Researcher: The target is an HTH arsR-type domain-containing protein from Thermococcaceae.

Target sequence: MEELKEIMKSHILGNPVRLGIMIFLLPRRKAPFSQIQKVLDLTPGNLDSHIRVLERNGLVKTYKVIADRPRTVVEITDFGMEEAKRFLSSLKAVIDGLDL

Starting antibody Fv, numbered sequentially along each chain: VH: DVQLQESGPSLVKPSQTLSLTCSVTGDSITNHFWSWIRKFPGNRLEYMGYVNSSGNAHYNPSLKSRISITRDTSKNQYYLDLNSVTTEDTATYYCANWSGDYWGQGTLVTVSA VL: DIVLTQSPATLSVTPGNSVSLSCRASQSVGNNLHWYQQKSHESPRLLIKFASERESGIPSRFSGSGSGTDFTLSINSVETEDFGMYFCQQSKSVLTTFGGGTKLEIK

Modelled complex:
């Protein structure tokens, strides 16, 4: 019950797109914006708007790197990793109770 | 534009509970993580804790047995309760979002007999 | 806890001159170091996030540098409105901590 309430109340990490972004970044730590866009099948504007929400809340950061051309990189922060793990632990507890 | 305002008593007696409210306007409190910070006489800042977007709180270990941070999304407010106060809890109390780009004006709370 | 040590405790400066404020962390925080200004009777104001990223609306005379354990806030050509307290804050741990502050005052 407590875990289900936590999931239902999470307006930032409970969003499917933002949760997907955080799950993608957890094992990778960082990724190019274009890779996230391609893997999650998002328009650039849609992805940008979700990244801004995550960045405003300190869950990710963005920066430019120079390789063969300028690239925007999205990186999960230590705070973002902790909050994402907390949310996922609550989800796992609910799922474990469902005998799937 | 997001604005935060603290409210509550300016004077609290030792051993009582200090209770403060932060009222948020300009955005829903579900869109941010929310903190309480206090400034002691002598300009030392102490981070007290935060409540995340699920309503779960995380507290400074030095305060863990005495502190509670909660929220009411229907009122767009979040709260600080600090139990068993002493004169050493005299400080200016601020509400702020976790990222630190929005702060309330601060409220001075004096703990005195 | 990650302890942040700011120096000097007080810095007296004539307007127009440049200054540097130091923040040292007891263990590495990477770039998870942020700078705040607090003027008399005002709330803290975020200046620099992630060691070097100037917050929107902050004048370009403010800049941050450093990584790991040693960080610097630089103010080029100090203006009279810049006097007040300056604090560093780390966010490497979810229980963030603040430095003891540097008071910038008129010489």
């Amino acid at each position: 019950m407590e875990e289900l309430k936590e999931i239902m109340k999470s307006h930032i990490l409970g969003n499917p797109v933002r949760l997907g972004i955080m799950i993608f970044l957890l094992p990778r730590r960082k990724a190019p914006f274009s890779q996230i866009q391609k893997v999650l099948d998002l328009t650039p504007g849609n992805l940008d708007s979700h990244i801004r929400v995550l960045e405003r809340n300190g869950l990710v950061k963005t920066y430019k790197v120079i390789a063969d051309r300028p690239r925007t990189v999205v990186e999960i922060t230590d705070f973002g990793m902790e909050e994402a793990k907390r949310f996922l632990s609550s989800l796992k507890a609910v799922i474990d109770g469902l005998d799937l | 534009d997001v604005q935060l305002q603290e409210s509550g008593p300016s004077l609290v007696k030792p051993s009582q509970t200090l209770s403060l409210t932060c009222s948020v306007t300009g955005d829903s409190i579900t869109n941010h993580f929310w903190s309480w910070i206090r400034k002691f006489p002598g300009n030392r800042l102490e981070y007290m804790g935060y409540v995340n977007s699920s309503g779960n709180a995380h507290y400074n270990p030095s305060l863990k047995s005495r502190i509670s941070i909660t929220r009411d999304t229907s009122k767009n407010q979040y709260y600080l309760d600090l139990n068993s106060v002493t004169t050493e809890d005299t400080a200016t109390y601020y509400c702020a979002n976790w990222s630190g780009d929005y702060w309330g004006q601060g409220t001075l709370v004096t703990v005195s007999a | 806890d990650i302890v942040l040590t700011q120096s000097p405790a007080t810095l007296s400066v004539t307007p127009g001159n440049s200054v540097s404020l130091s923040c040292r962390a007891s263990q590495s925080v990477g770039n998870n170091l942020h700078w705040y200004q607090q003027k008399s009777h005002e709330s803290p104001r975020l200046l620099i996030k992630f060691a070097s990223e100037r917050e929107s609306g902050i004048p370009s005379r403010f800049s941050g540098s450093g990584s790991g354990t040693d960080f610097t806030l630089s103010i080029n050509s100090v203006e009279t409105e810049d006097f007040g307290m300056y604090f560093c804050q780390q966010s490497k741990s979810v229980l963030t901590t603040f430095g003891g502050g540097t008071k910038l005052e008129i010489k």

Any effects on binding described here may be plausible, but they and the structures are computed, not measured.

Writing H: and L: for the antibody's heavy and light chains, and no prefix for the target, what happens with H:S54D, L:F50Y and L:V94I?

Modeller: This mutant is predicted to bind far worse. In the starting design, H:Ser54 in CDR-H2 hydrogen-bonds to the backbone of Glu6, L:Phe50 in CDR-L2 rests against Lys61, and L:Val94 in CDR-L3 touches Phe79 and Glu82. The mutant has no reliable placement, so its contacts are unknown. An aspartate beside Glu6 could be repelled, though any of the three mutations might be responsible.

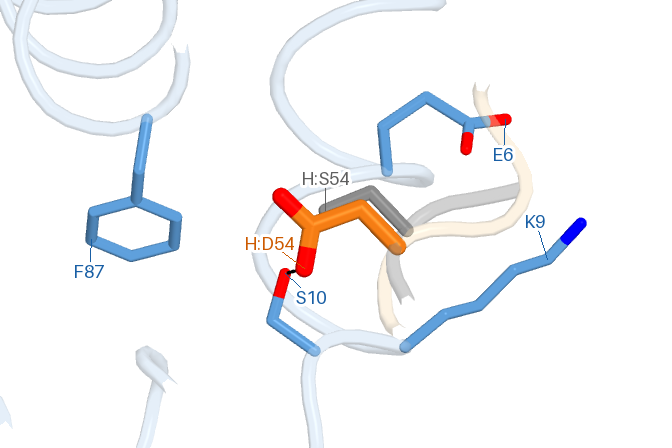
H:S54D near Glu6, Lys9, Ser10 and Phe87, with the old side chain gray, the new one orange and target residues blue. Here and below, any dashes link polar atoms that lie close in one sampled model; the text goes by what most predictions agree on, which may be fewer bonds.

Researcher: What about H:N56K with H:W98F?

Modeller: The pair is predicted to impair binding. H:Asn56 hydrogen-bonds to Glu6, and H:Trp98 in CDR-H3 lies against Phe79. Lysine could in principle pair with the glutamate, while phenylalanine offers less aromatic surface than tryptophan. With no dependable structure for the mutant, neither idea can be checked.

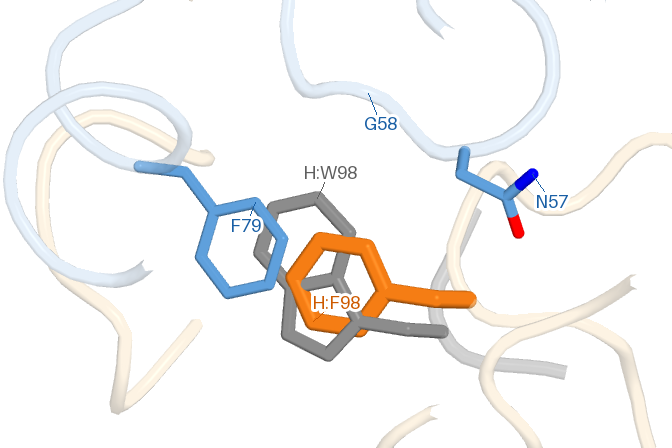
H:W98F with Asn57, Gly58 and Phe79.

Researcher: And H:S54N together with L:K92Y?

Modeller: They are predicted to destabilize the complex. L:Lys92 in CDR-L3 forms a salt bridge with Asp78, which neutral tyrosine cannot reproduce, and asparagine needs more room than serine beside Glu6. Either could matter, but the binding arrangement is too uncertain to tell.

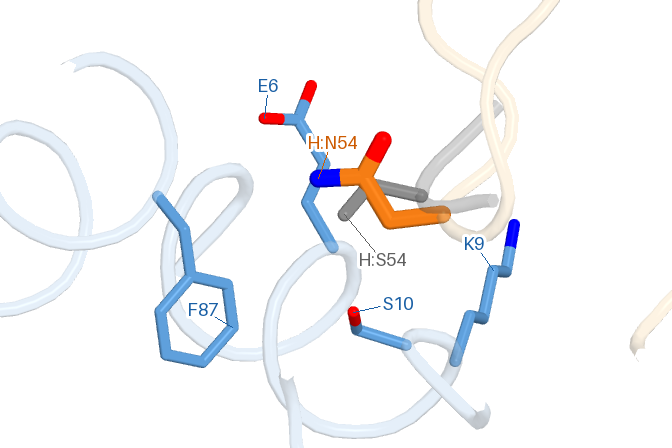
H:S54N beside Glu6, Lys9, Ser10 and Phe87.

Researcher: How does H:S53I with H:H58Y fare?

Modeller: It is predicted to bind much worse, and no convincing complex emerges. In CDR-H2, H:Ser53 hydrogen-bonds to Ser10 and nestles against Ile12, while H:His58 hydrogen-bonds to Arg86. Isoleucine might seem a good neighbour for Ile12, but it adds bulk and gives up the hydroxyl. Tyrosine may also misalign the bond to Arg86.

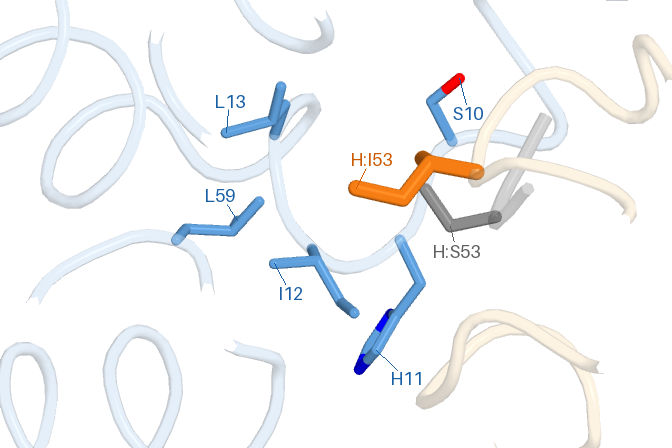
H:S53I with Ser10, His11, Ile12, Leu13 and Leu59.

Researcher: Suppose we combine H:S54Y, H:N56E and L:V94F.

Modeller: That is predicted to impair binding severely. Both heavy-chain positions originally bond to Glu6, and they now present a large ring and a like charge. Phenylalanine also enlarges the valine that meets Phe79 and Glu82. Crowding and repulsion are reasonable guesses, without a trustworthy structure to confirm them.

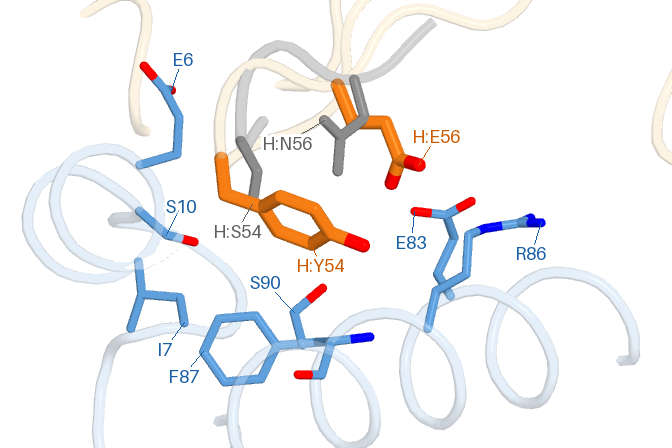
H:S54Y and H:N56E among Glu6, Ile7, Ser10, Glu83, Arg86, Phe87 and Ser90.

Researcher: What do H:F33R and H:N52L do?

Modeller: The mutant is predicted to bind about as well as the starting design, which remains the running best. H:Phe33 in CDR-H1 sits against Ile12, Leu59, Phe79 and Glu83. Arginine keeps only Phe79 of these and hydrogen-bonds with Asn57. H:Leu52 cannot make the asparagine's bond to Glu83 and just grazes Phe79.

The antibody also shifts. H:Tyr50 loses Phe79 and Glu83, and H:Ser54 loses its bond to Glu6, while salt bridges form from H:Asp101 to Arg56 and from L:Lys49 to Glu55. The gains and losses appear to cancel.

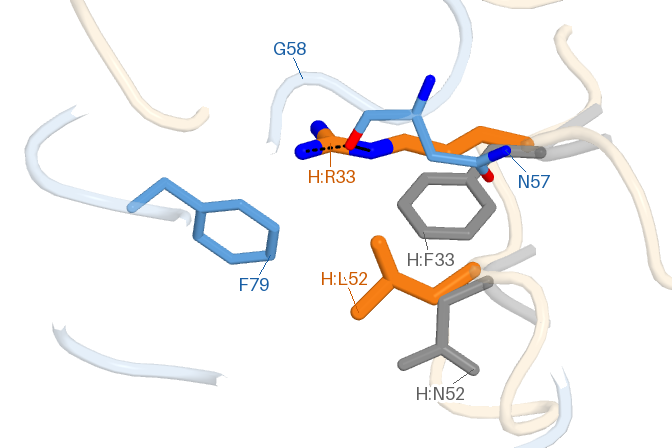
H:F33R and H:N52L with Asn57, Gly58 and Phe79, the old binder superimposed on the new pose.

Researcher: How about H:F33I, H:S53P and L:F50L?

Modeller: Together they are predicted to bind worse. The aromatic rings facing the Ile12–Phe79 patch and Lys61 give way to smaller aliphatic groups. Proline removes the hydroxyl available to Ser10 and constrains the loop. The mutant cannot be placed with confidence, so the cause stays open.

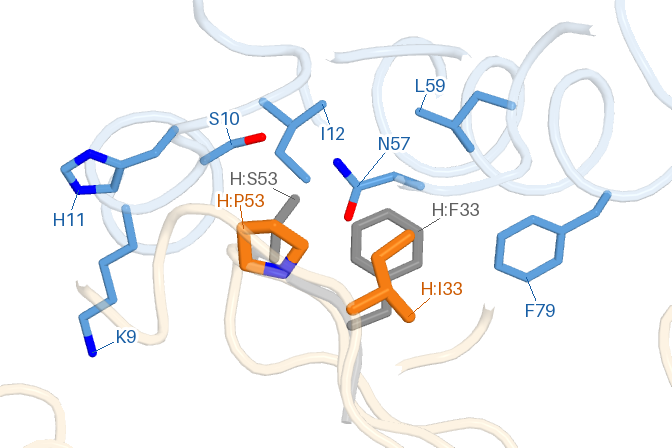
H:F33I and H:S53P with Lys9, Ser10, His11, Ile12, Asn57, Leu59 and Phe79.

Researcher: What does H:A57V do alone?

Modeller: It is predicted to leave binding essentially unchanged, so it is not kept. H:Ala57 in CDR-H2 has no lasting contact with the target. With valine there, the backbone hydrogen-bonds to Arg86, and H:Ser54 gains contact with Ser10. However, H:His58 loses its own bond to Arg86, so the arginine seems merely to change partners.

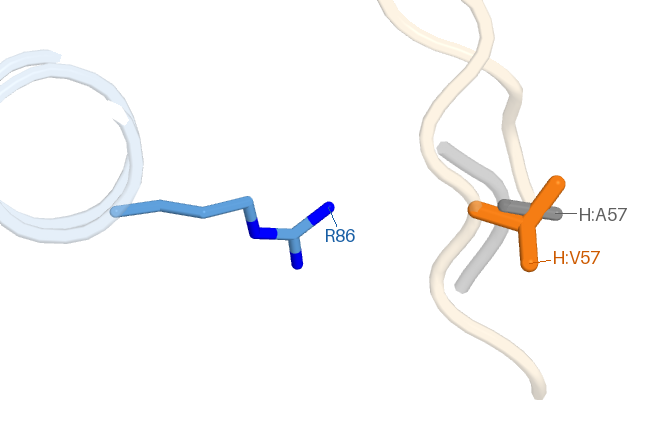
H:A57V and Arg86.

Researcher: And H:N56G, H:W98Y and L:V94K?

Modeller: This combination is predicted to destabilize the complex greatly, leaving no credible binding arrangement. Glycine drops the side chain that bonds to Glu6, and the other mutations both alter residues touching Phe79. Lysine might reach Glu82, but a charge and a smaller, more polar ring could cover Phe79 poorly. Their separate effects are unknown.

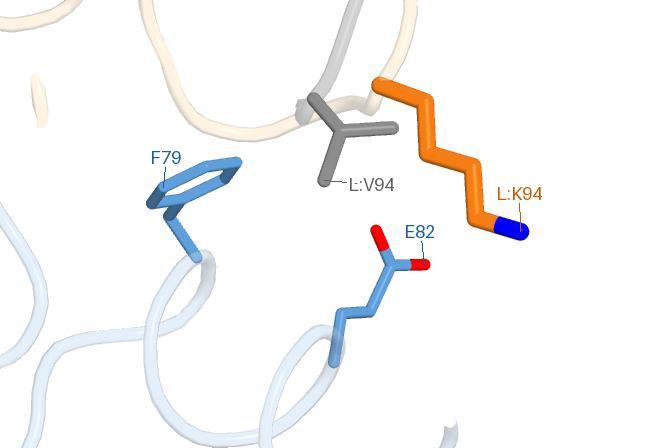
L:V94K beside Phe79 and Glu82.

Researcher: What is the result of H:T30A, H:H32N and H:S53T?

Modeller: Binding is predicted to be far worse. In CDR-H1, H:Thr30 touches His11 and H:His32 leans on Arg56, and both replacements offer less surface. Threonine at H:53 keeps a hydroxyl for Ser10 but adds a methyl near Ile12. No reliable structure shows which of these modest changes matters.

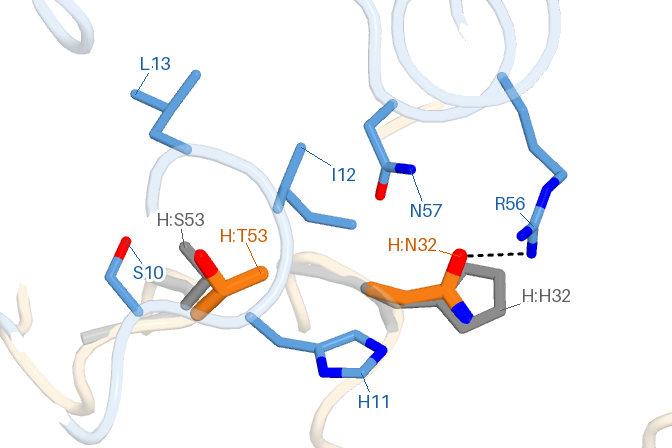
H:S53T and H:H32N with Ser10, His11, Ile12, Leu13, Arg56 and Asn57.

Researcher: What happens with H:H32Y, H:F33Y and H:S54G?

Modeller: The mutant is predicted to bind better and becomes the running best. H:Tyr32 lies against Arg56, as histidine did. H:Tyr33 keeps the contacts with Ile12, Leu59, Phe79 and Glu83, and adds a hydrogen bond to Glu83 and another from its backbone to Asn57. H:Gly54 gives up the bond to Glu6 and only brushes Lys9 and Ser10. Elsewhere, H:Tyr50 gains a bond to Arg86 and H:Asn52 loses its bond to Glu83.

Tyrosine plausibly suits H:33 because its ring covers the hydrophobic patch while its hydroxyl can reach the neighbouring carboxylate. Still, the credit belongs to the three mutations as a group.

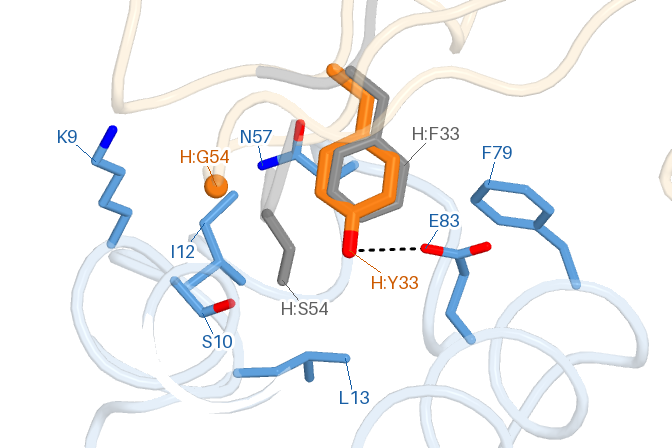
H:F33Y and H:S54G with Lys9, Ser10, Ile12, Leu13, Asn57, Phe79 and Glu83.

Researcher: On that background, what does L:F50V do?

Modeller: It is predicted to impair binding. In the running best, L:Phe50 spans Lys61 and Thr77, whereas valine reaches only Lys61. The bonds from L:Asn32 to Asp78 and H:Tyr50 to Arg86 also disappear. H:Tyr33 and H:Trp98 gain contact with Asn57, and H:Asn52 regains Glu83, apparently without making up the loss. As the only mutation, it suggests that the ring's reach matters here, so phenylalanine stays.

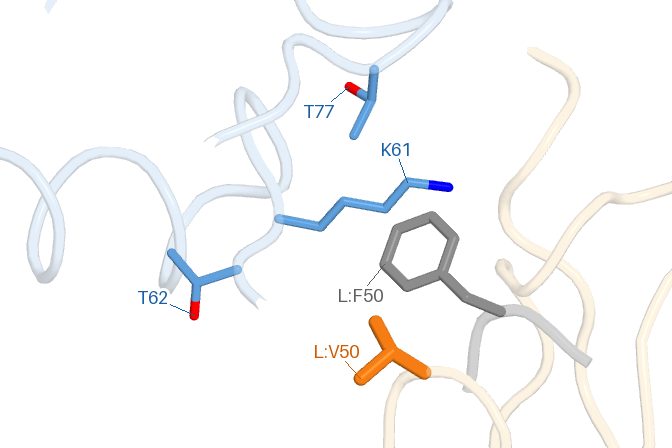
L:F50V with Lys61, Thr62 and Thr77.

Researcher: And H:Y32G with H:G54Y?

Modeller: The pair is predicted to bind far worse than the running best. It strips away the ring lying against Arg56 and puts a bulky one where glycine skims Lys9 and Ser10. The new contacts cannot be determined. Every mutant with a residue larger than serine at H:54 has fared worse, which hints at limited room, although each carries other mutations.

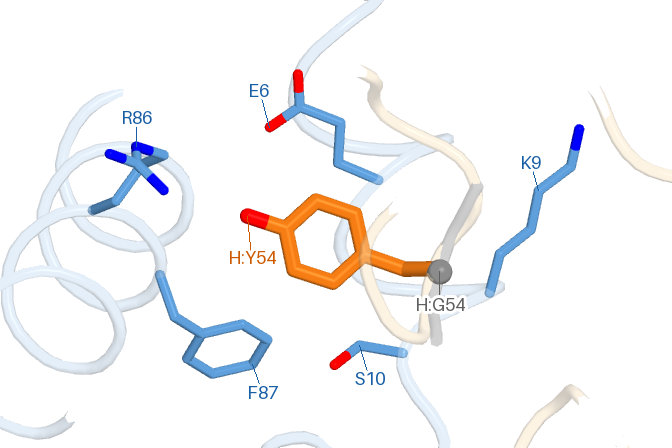
H:G54Y among Glu6, Lys9, Ser10, Arg86 and Phe87.

Researcher: What about H:N56G with H:A57V?

Modeller: These are predicted to stabilize the complex, and both join the running best. H:Gly56 loses the asparagine's bond to Glu6, keeping only slight contact with it and Arg86. H:Asn52 now hydrogen-bonds to both Glu6 and Glu83. The backbone of H:Val57 bonds to Arg86, while H:Tyr50 lets go of it.

Glycine may let the loop settle so that H:Asn52 serves both glutamates. Earlier, H:A57V alone made little difference and H:N56G belonged to a much poorer mutant, so their value seems to depend on the residues around them.

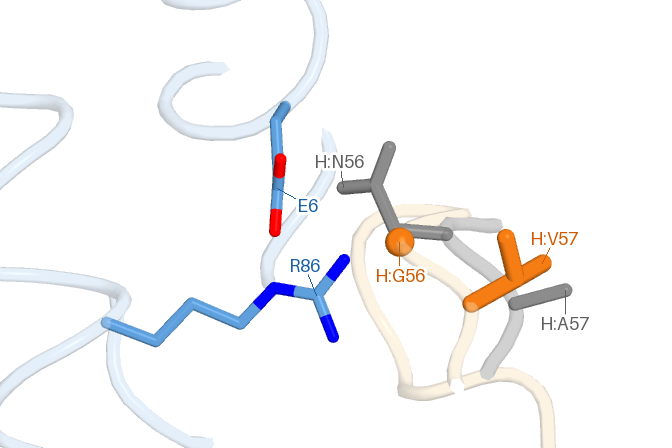
H:N56G and H:A57V with Glu6 and Arg86.

Researcher: How does L:N31D fare?

Modeller: This mutation is predicted to improve binding and is carried forward. L:Asn31 in CDR-L1 hydrogen-bonds to Lys61, and aspartate turns that contact into a salt bridge. The two side chains have nearly the same shape and nothing else is mutated, so the added charge attraction is the likely reason.

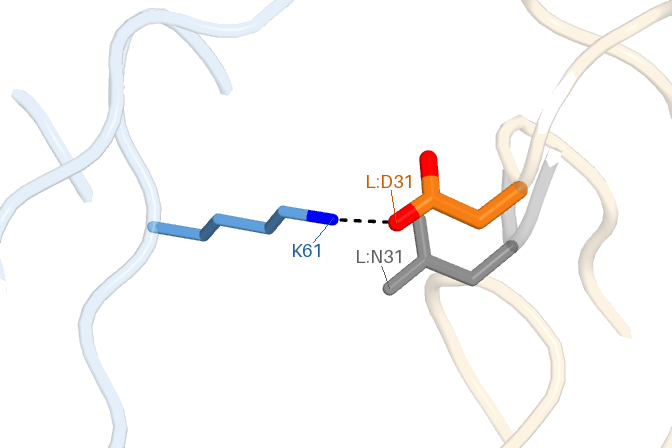
L:N31D and Lys61.

Researcher: Which design is best overall?

Modeller: The one carrying H:H32Y, H:F33Y, H:S54G, H:N56G, H:A57V and L:N31D. It is predicted to bind far better than the starting design, with a confidently modelled interface.

Its sequence: VH: DVQLQESGPSLVKPSQTLSLTCSVTGDSITNYYWSWIRKFPGNRLEYMGYVNSGGGVHYNPSLKSRISITRDTSKNQYYLDLNSVTTEDTATYYCANWSGDYWGQGTLVTVSA VL: DIVLTQSPATLSVTPGNSVSLSCRASQSVGDNLHWYQQKSHESPRLLIKFASERESGIPSRFSGSGSGTDFTLSINSVETEDFGMYFCQQSKSVLTTFGGGTKLEIK

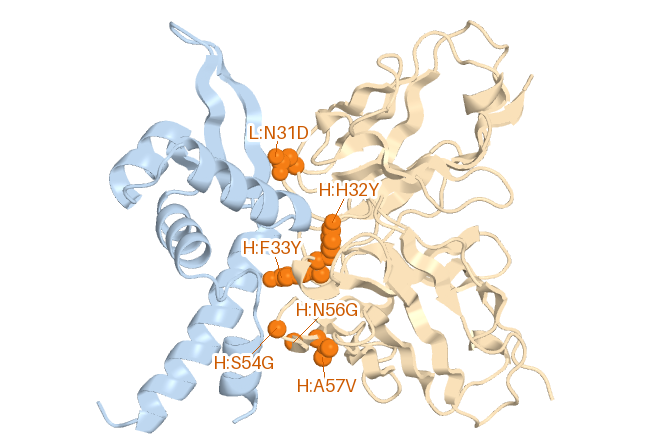
The whole final complex, with the target pale blue, the binder pale orange and side chains that differ from the start as orange spheres.

Researcher: So what does this target want from a binder?

Modeller: The predictions favor aromatic and hydrophobic cover for Phe79, supplied by H:Tyr33, H:Tyr50, H:Trp98 and L:Val94, with H:Tyr33 also covering Ile12 and Leu59. The two tyrosines and H:Asn52 offer hydrogen bonds to Glu83. Rings also lie against Arg56, from H:Tyr32, and across Lys61 and Thr77, from L:Phe50. Opposite charges meet at L:Asp31 with Lys61 and at L:Lys92 with Asp78.

In CDR-H2 they favor small residues: serine at H:53 for Ser10 and Ile12, and glycines at H:54 and H:56, with Arg86 bonding to the backbone of H:Val57.

The clearest change to avoid is shrinking L:Phe50 to valine. More tentatively, since the evidence comes from combined mutations, the predictions disfavor bulk at H:53 and H:54, acidic residues facing Glu6, removing the ring at H:32, and replacing H:Trp98, L:Lys92 or L:Val94.